The target is the catalytic subunit of molybdopterin synthase from Planctomycetota, an enzyme that helps build the molybdenum cofactor.

Target sequence, possibly one domain of the protein: MSAAFSPVLLHEGPLPNDGPAFATGCGAVLTFEGVVRPSEPDGEAVRPLAALRYEAYEPMTTRELDRLRAACAAEFGATLAVEHSVGVVPVGACSFRLRVATPHRAAALACCGAFVDRMKRDVPLWKVPVWA

Starting binder, a nanobody: QVQLQESGGGLVQPGSSLRLSCAASGFTGIPLSEHWVRQAPGKGPEWVSSISGDDGSTIYATSVKGRFSISRDNPSKTLYLQMNSLRPEDSAVYYCAASVEYEVGGDDYTSHYRGQGTQVTVSS

Computed backbone of the complex, before any changes:
Amino acid sequence: MSAAFSPVLLHEGPLPNDGPAFATGCGAVLTFEGVVRPSEPDGEAVRPLAALRYEAYEPMTTRELDRLRAACAAEFGATLAVEHSVGVVPVGACSFRLRVATPHRAAALACCGAFVDRMKRDVPLWKVPVWA
Amino acid sequence: QVQLQESGGGLVQPGSSLRLSCAASGFTGIPLSEHWVRQAPGKGPEWVSSISGDDGSTIYATSVKGRFSISRDNPSKTLYLQMNSLRPEDSAVYYCAASVEYEVGGDDYTSHYRGQGTQVTVSS
């Protein structure tokens, strides 16, 4: 049973295939998923990866994700749901899911791009490679 | 090989100041962002401050705002944390961290690095 809609969730390990219910009334719903790639940079070279371990700095990580979610919601007229893994996520598994609902497709795409770019820069949620 | 190395920690009295340094090697350019985090015994890690590689803007945790100052010297690739009016609750291992963006083979990557930490102890 879903207890209540939560616009930001941190989940230990890989994200499940289905997330919390995401209420819509909008004409456009976009889902973006981040999947752990088979390699990561180690300095100037790229190395094979077994997993990424995501480190959160609570309560700051959740607070900063929610601040960004709210800012993007206001800027783009959107409803956002954000899910991110903490802990170990193997190659090929989903570690991030962003859902964006807006009246218009163009706003949903712009919102998704802005959220992801700003999250990478501003949110203290860090990945540590677990090398193959 | 990317390395971050903190220094400048120590044992000081309440009300004292310390300046932490973080030297970076093994990557070029300016990181996307840089951070200080801290961890006290028996507690989870706590974010302290960040500085943007884009425009140099800074943000601080409420618990340190007005007392701590983050800065970066780009030529030396050194990140600083000036800590003033230190309190016993500031005692922790302090870590610097960097978020670095790479482009390899047309793909963009963001990697995060963290140093080994430097101990700050504030006690009377």

The site takes in the target's stretch from Lys120 to Lys127, which runs from a helix through a loop into a strand. It also includes Tyr57, a helical face from Met60 to Arg67, and strand and loop residues between Arg37 and Val46. Numbering is sequential along each chain and follows no antibody scheme.

All structures and effects reported here come from computer prediction, with nothing measured. Each variant is built on the best design so far, called the template, and compared with it.

Problem: Evaluate the effect of mutating the binder's Ser99 to Tyr on its affinity for the target.

Solution: Predicted affinity decreases. Ser99, in CDR3, only grazes the target's Trp126, and with tyrosine the binder cannot be placed reliably. The ring may be hard to accommodate in this particular sequence. The starting design remains the template.

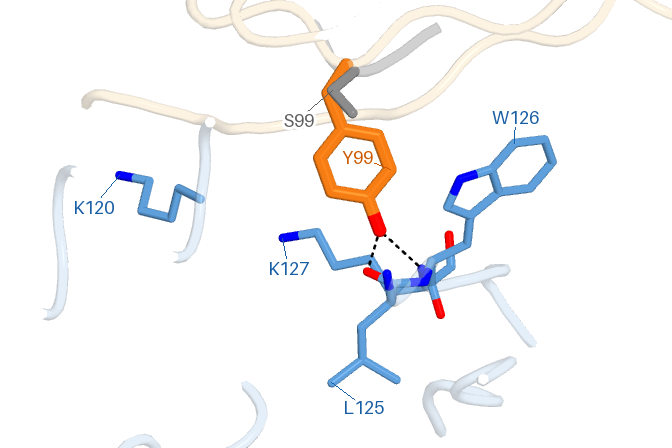
Ser99 to Tyr, with the old side chain gray, the new one orange, and the target's Lys120, Leu125, Trp126 and Lys127 blue. Throughout, dashed lines are the polar contacts of just the one model drawn; the discussion ignores those that don't recur across predictions.

Problem: Suppose Gly26 to Leu, Tyr109 to Phe and Ser111 to Asn are introduced into the binder. What happens to its binding?

Solution: It is predicted to weaken, and the binding geometry becomes uncertain. In the template, Tyr109 of CDR3 rests against the target's Arg37, Glu40 and Pro41, while Gly26 and Ser111 make only glancing contact. Phenylalanine lacks a hydroxyl that may suit those charged neighbours, but any of the mutations could be responsible.

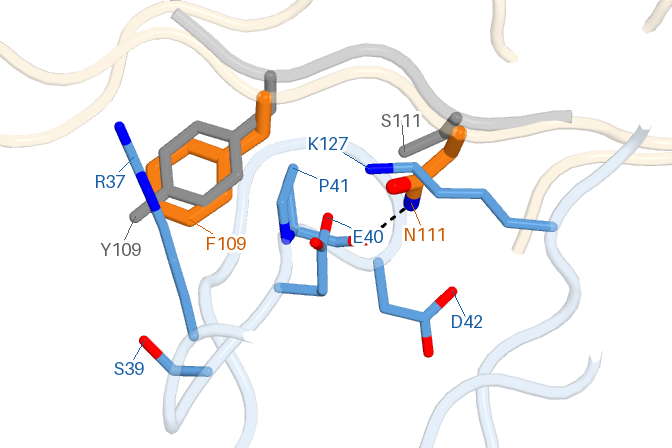
Tyr109 to Phe and Ser111 to Asn, near the target's Arg37, Glu40, Pro41 and Lys127.

Problem: Is this binder improved by Ser33 to Tyr, Ser52 to Tyr and Asp108 to Lys?

Solution: It appears not; modelled binding worsens. The template's Ser33, in CDR1, hydrogen bonds to the backbone of target Arg121, and Ser52, in CDR2, brushes the same residue. Asp108, in CDR3, makes a backbone hydrogen bond to target Arg37. The variant yields no dependable complex, perhaps because the rings crowd Arg121 or the lysine brings positive charge toward Arg37.

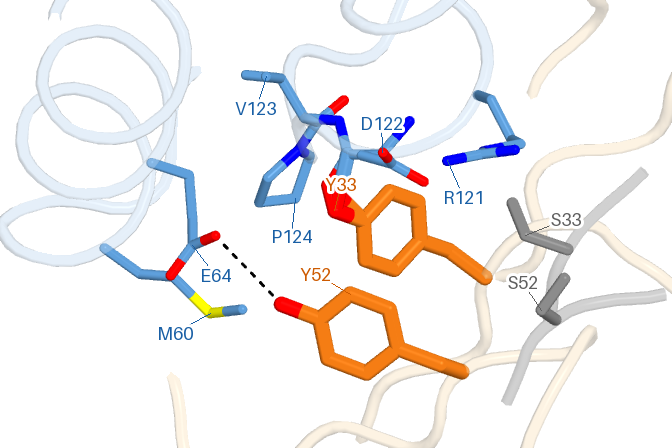
Ser33 to Tyr and Ser52 to Tyr, with the target's Glu64, Arg121, Asp122 and Pro124.

Problem: Do Asp54 to Asn and Ala97 to Gly disrupt the binder's association with the target?

Solution: No, predicted association is greatly promoted, and this variant becomes the template. In CDR2, Asn54 still lies against target Arg121 but gives up the aspartate's salt bridge. At the base of CDR3, Gly97 loses the alanine's contact with target Trp126.

Elsewhere, the binder's Trp47 gains contact with target Tyr57, its Ser52 hydrogen bonds to Arg121, and its Tyr60 makes a backbone hydrogen bond to Arg63, although its Arg114 loses a salt bridge with Glu55. Removing a methyl group may let the whole binder settle more favorably, though this variant alone cannot separate the mutations.

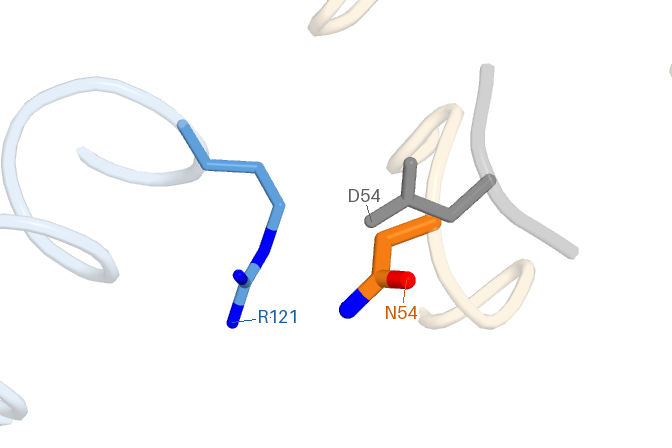
Asp54 to Asn, beside the target's Arg121.

Problem: True or false: mutating the binder's Asp108 to Tyr and Thr110 to Lys strengthens binding.

Solution: False; computed binding gets much weaker, with no trustworthy placement. The template's Thr110 lightly touches the target's Glu40, Lys120 and Lys127, so a lysine there may be repelled by the two already present. Tyr108 also removes a negative charge near target Arg37.

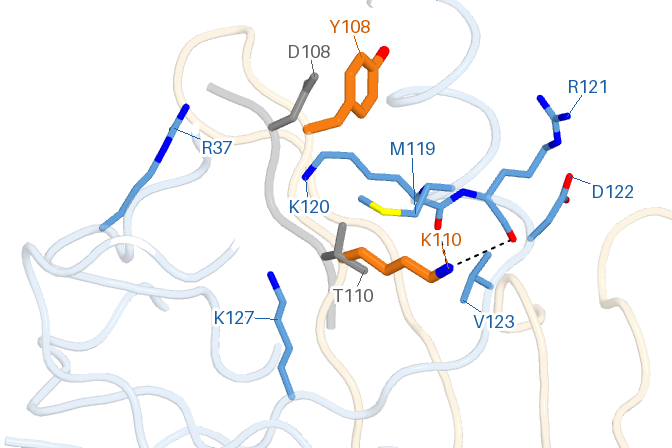
Thr110 to Lys and Asp108 to Tyr, with the target's Arg37, Lys120 and Lys127.

Problem: How does binding shift if the binder takes on Asp108 to Trp?

Solution: It is expected to weaken. The backbone hydrogen bond to target Arg37 survives, as it needs no particular side chain. However, the binder's Ser52 loses its bond to Arg121, and its Ile59 comes away from the target's Met60 and Glu64. Replacing a small acid with a large ring seems to disturb distant parts of the interface.

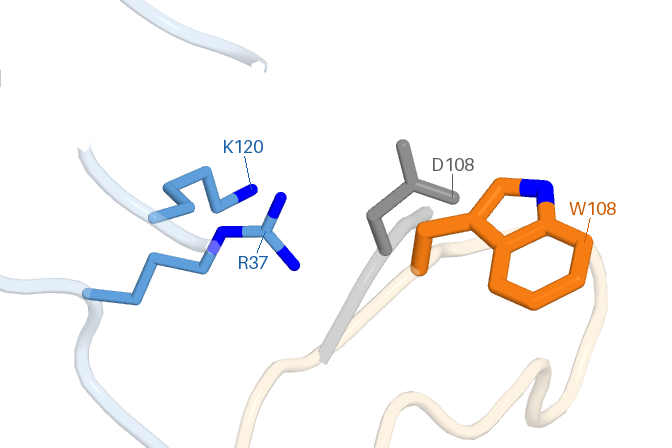
Asp108 to Trp, with the target's Arg37 and Lys120.

Problem: Evaluate the effect of Glu101 to Gln and Asp107 to Arg on the binder's affinity.

Solution: Predicted affinity decreases sharply. Glu101 forms a salt bridge with target Lys120, whereas neutral glutamine holds no lasting contact. Position 107 skims target Arg37 before and after. Both mutations make CDR3 more positive beside basic target residues, which is a plausible cause.

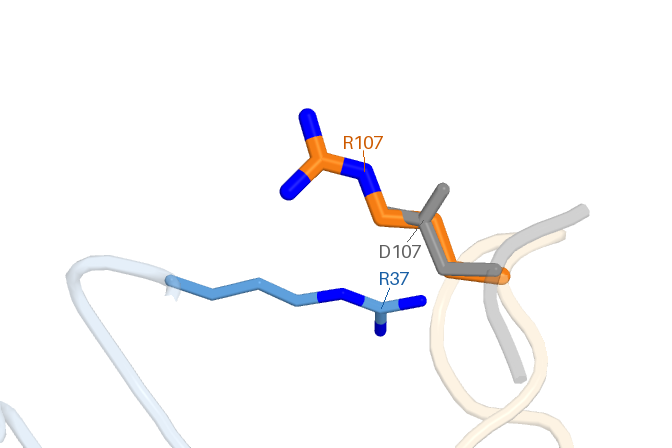
Asp107 to Arg, near the target's Arg37.

Problem: Suppose the binder receives Ser52 to Phe and Tyr109 to Leu. What happens to its binding?

Solution: It is predicted to weaken greatly, leaving no well-defined complex. Phenylalanine cannot reproduce the serine's hydrogen bond to target Arg121, and leucine lacks the flat ring that Tyr109 lays against the target's Arg37, Glu40 and Pro41. Either loss could matter.

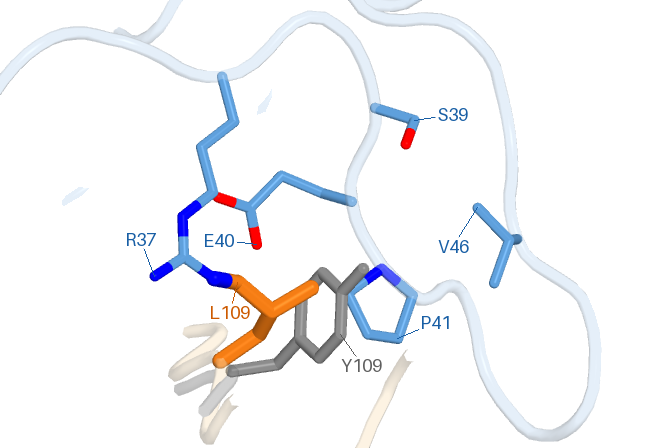
Tyr109 to Leu, with the target's Arg37, Glu40 and Pro41.

Problem: Is this binder improved by Glu34 to Met?

Solution: It appears so; modelled binding improves, and Met34 joins the template. Neither side chain at this CDR1 position keeps contact with the target, so contacts do not explain the gain. The position usually points into a nanobody's core, where methionine would be more at home than a charged glutamate.

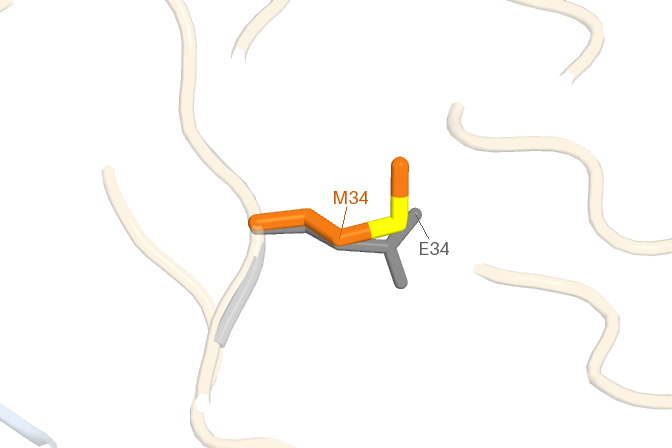
Glu34 to Met, with no target residue close enough to be drawn.

Problem: In the updated template, does Ser99 to Tyr disrupt association with the target?

Solution: Yes, predicted association is severely disrupted. Tyrosine presses against target Trp126, which serine hardly reaches, but the binder's Thr62 loses a hydrogen bond to target Arg63. The local gain may come at the expense of the wider fit.

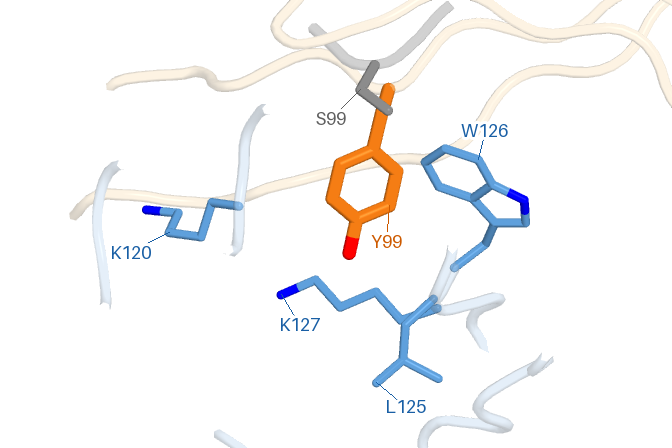
Ser99 to Tyr, with the target's Lys120, Leu125, Trp126 and Lys127.

Problem: True or false: Ser52 to Arg, Tyr102 to Ile and Tyr109 to Asp strengthen the binder's hold on the target.

Solution: False; computed binding gets much weaker. Arg52 trades the hydrogen bond to target Arg121 for a salt bridge with Glu64, but lies against the like-charged Arg67. Asp109 pairs with target Arg37 in place of the tyrosine's broad packing, and Ile102 just reaches target Pro41.

The binder shifts, gaining backbone hydrogen bonds to target Asp122 while its Trp47 leaves the target's Pro124 and Trp126. The new salt bridges apparently cannot repay the lost packing.

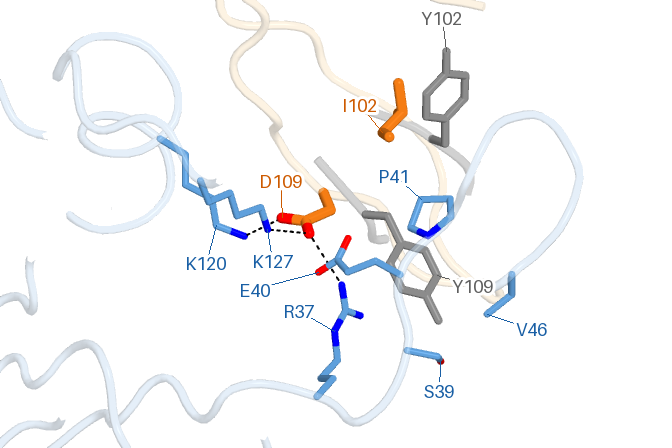
Tyr109 to Asp and Tyr102 to Ile, with the target's Arg37, Glu40, Pro41 and Val46.

Problem: How does binding shift if the binder takes on Gly97 to Ala?

Solution: It is expected to weaken greatly. Glycine has no stable target contact, yet restoring the methyl group leaves the binder without a convincing position. This single mutation suggests that Gly97 drives much of the earlier gain, perhaps by leaving room near target Trp126 or by freeing the CDR3 backbone.

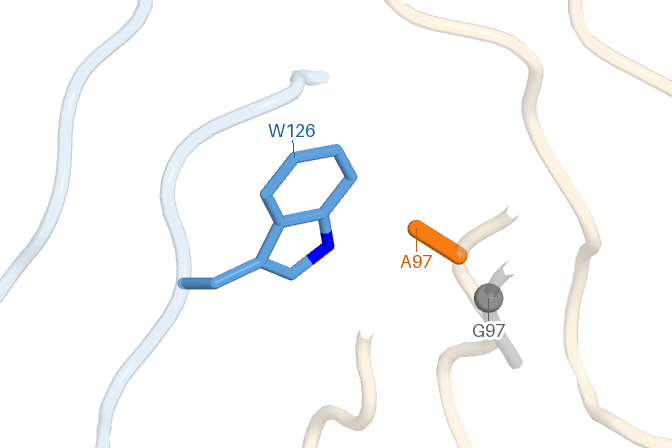
Gly97 to Ala, beside the target's Trp126.

Problem: Evaluate the effect of His112 to Tyr on the binder's affinity.

Solution: Predicted affinity falls steeply. His112, in CDR3, nestles against the target's Trp126 and Lys127. The variant's complex is too uncertain to read, but the longer tyrosine may not fit the same space.

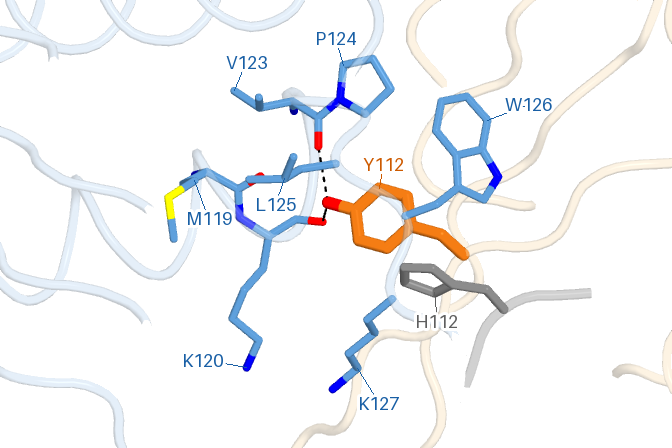
His112 to Tyr, with the target's Leu125, Trp126 and Lys127.

Problem: Suppose His35 to Tyr, Ser52 to Tyr and Thr110 to Trp are introduced into the binder. What happens to its binding?

Solution: Modelled binding becomes far weaker, and no clear arrangement emerges. In the template, His35 of CDR1 leans on target Trp126, Ser52 bonds to target Arg121, and Thr110 makes a backbone hydrogen bond to target Lys127. Every replacement is larger, so crowding is plausible, though it cannot be pinned on one position.

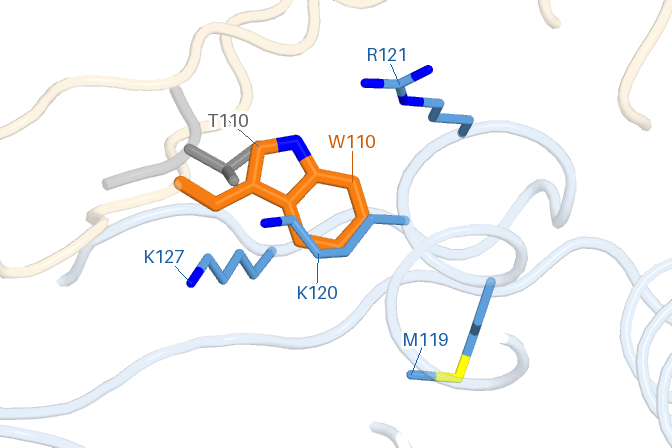
Thr110 to Trp, with the target's Met119, Lys120, Arg121 and Lys127.

Problem: Is this binder improved by Ser52 to Asn, Asn54 to Asp and Ile59 to Asn?

Solution: It appears not; predicted binding is much worse. Asn52 touches target Arg121 but hydrogen bonds to Asp122 instead, and Asp54 swaps a hydrogen bond with Arg121 for a salt bridge. Ile59, also in CDR2, covers the target's Met60, Glu64 and Pro124, whereas Asn59 only hydrogen bonds to Glu64. The binder's Tyr60 also loses its bond to target Arg63. Lost hydrophobic packing is a likely cause, though it is not tested alone.

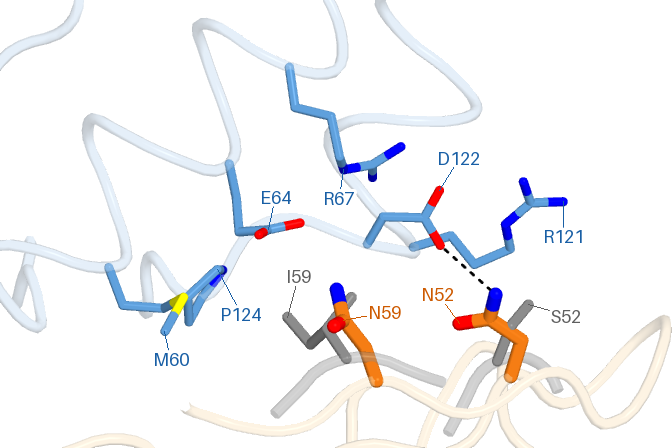
Ile59 to Asn and Ser52 to Asn, with the target's Met60, Glu64, Arg121, Asp122 and Pro124.

Problem: Do Pro31 to Ile, Asn54 to Asp and Ser99 to Tyr disrupt the binder's association with the target?

Solution: No, predicted association is promoted, and all three enter the template. Tyr99 now lies against the target's Arg121 and Trp126 and hydrogen bonds to the backbone of Val123 and Leu125. Asp54 regains its salt bridge with Arg121, against which the binder's Ser33 also settles. In exchange, the binder's Trp47 leaves target Trp126, and its Glu101 loses the salt bridge with Lys120.

Position 31, in CDR1, holds no target contact before or after. Since Tyr99 alone lowers predicted binding in earlier templates, its effect seems to depend on its companions. Removing the proline might relax CDR1 enough to admit the ring, but no single mutation can be credited.

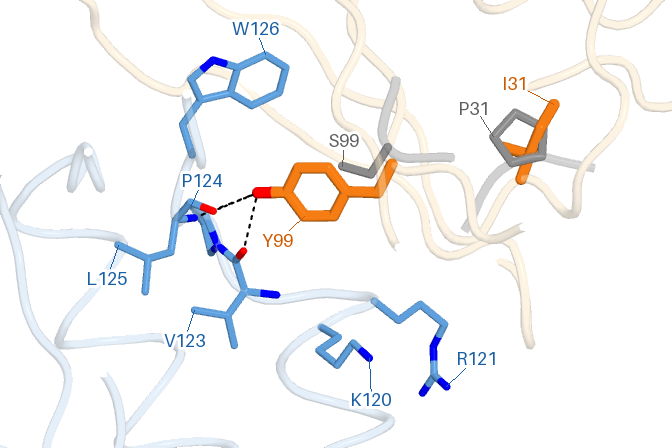
Ser99 to Tyr and Pro31 to Ile, with the target's Arg121, Val123, Leu125 and Trp126.

Problem: True or false: mutating the binder's Tyr99 to Thr strengthens binding.

Solution: False; computed binding is essentially unchanged, and the template keeps Tyr99. Threonine gives up the ring's packing and hydrogen bonds and merely grazes target Lys120, but the binder's Glu101 recovers its salt bridge with that lysine. The changes may offset each other, and tyrosine appears dispensable.

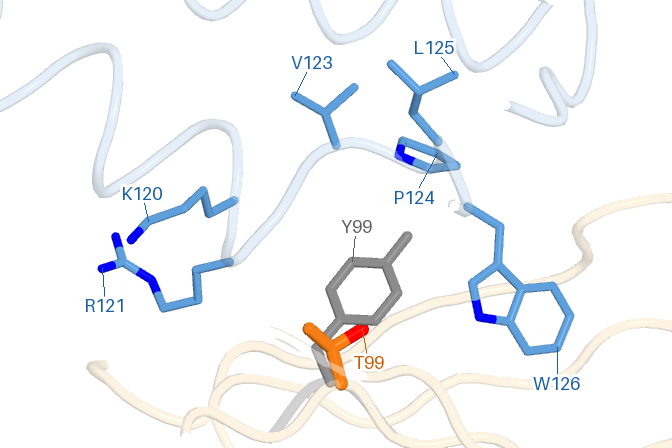
Tyr99 to Thr, with the target's Lys120, Arg121, Val123, Leu125 and Trp126.

The best design of the series carries Pro31 to Ile, Glu34 to Met, Ala97 to Gly and Ser99 to Tyr, with Asp54 as at the start. It is predicted to bind far better than the starting design, through a confidently modelled interface.

Final sequence: QVQLQESGGGLVQPGSSLRLSCAASGFTGIILSMHWVRQAPGKGPEWVSSISGDDGSTIYATSVKGRFSISRDNPSKTLYLQMNSLRPEDSAVYYCGAYVEYEVGGDDYTSHYRGQGTQVTVSS

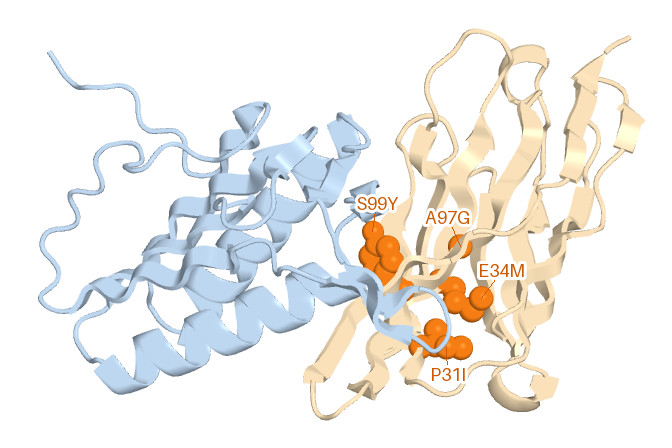
The whole final complex, with the target pale blue, the binder pale orange, and side chains that differ from the start as orange spheres.

The predictions favor a binder that closely wraps the target's Lys120 to Lys127 stretch. Target Arg121 suits small polar partners, the binder's Ser33 and Ser52, with Asp or Asn at 54. Target Trp126 is met by the binder's His35 and His112, with glycine strongly preferred to alanine at 97. The binder's hydrophobic Val37, Pro45, Trp47 and Ile59 cover the target's Tyr57, Met60 and Pro124, while its aromatic Tyr109 spans Arg37, Glu40 and Pro41. Within the binder, methionine is favored over glutamate at 34, and either Tyr or Thr serves at 99 alongside Ile31 and Asp54.

The predictions disfavor variants that add bulk at binder positions 33, 35, 52, 108, 110 or 112, make CDR3 more positive, replace Tyr109 or make position 59 polar. Much of that evidence comes from combined mutations, so the clearest things to avoid are Ala97, Trp108, Tyr112 and Tyr99 introduced on its own.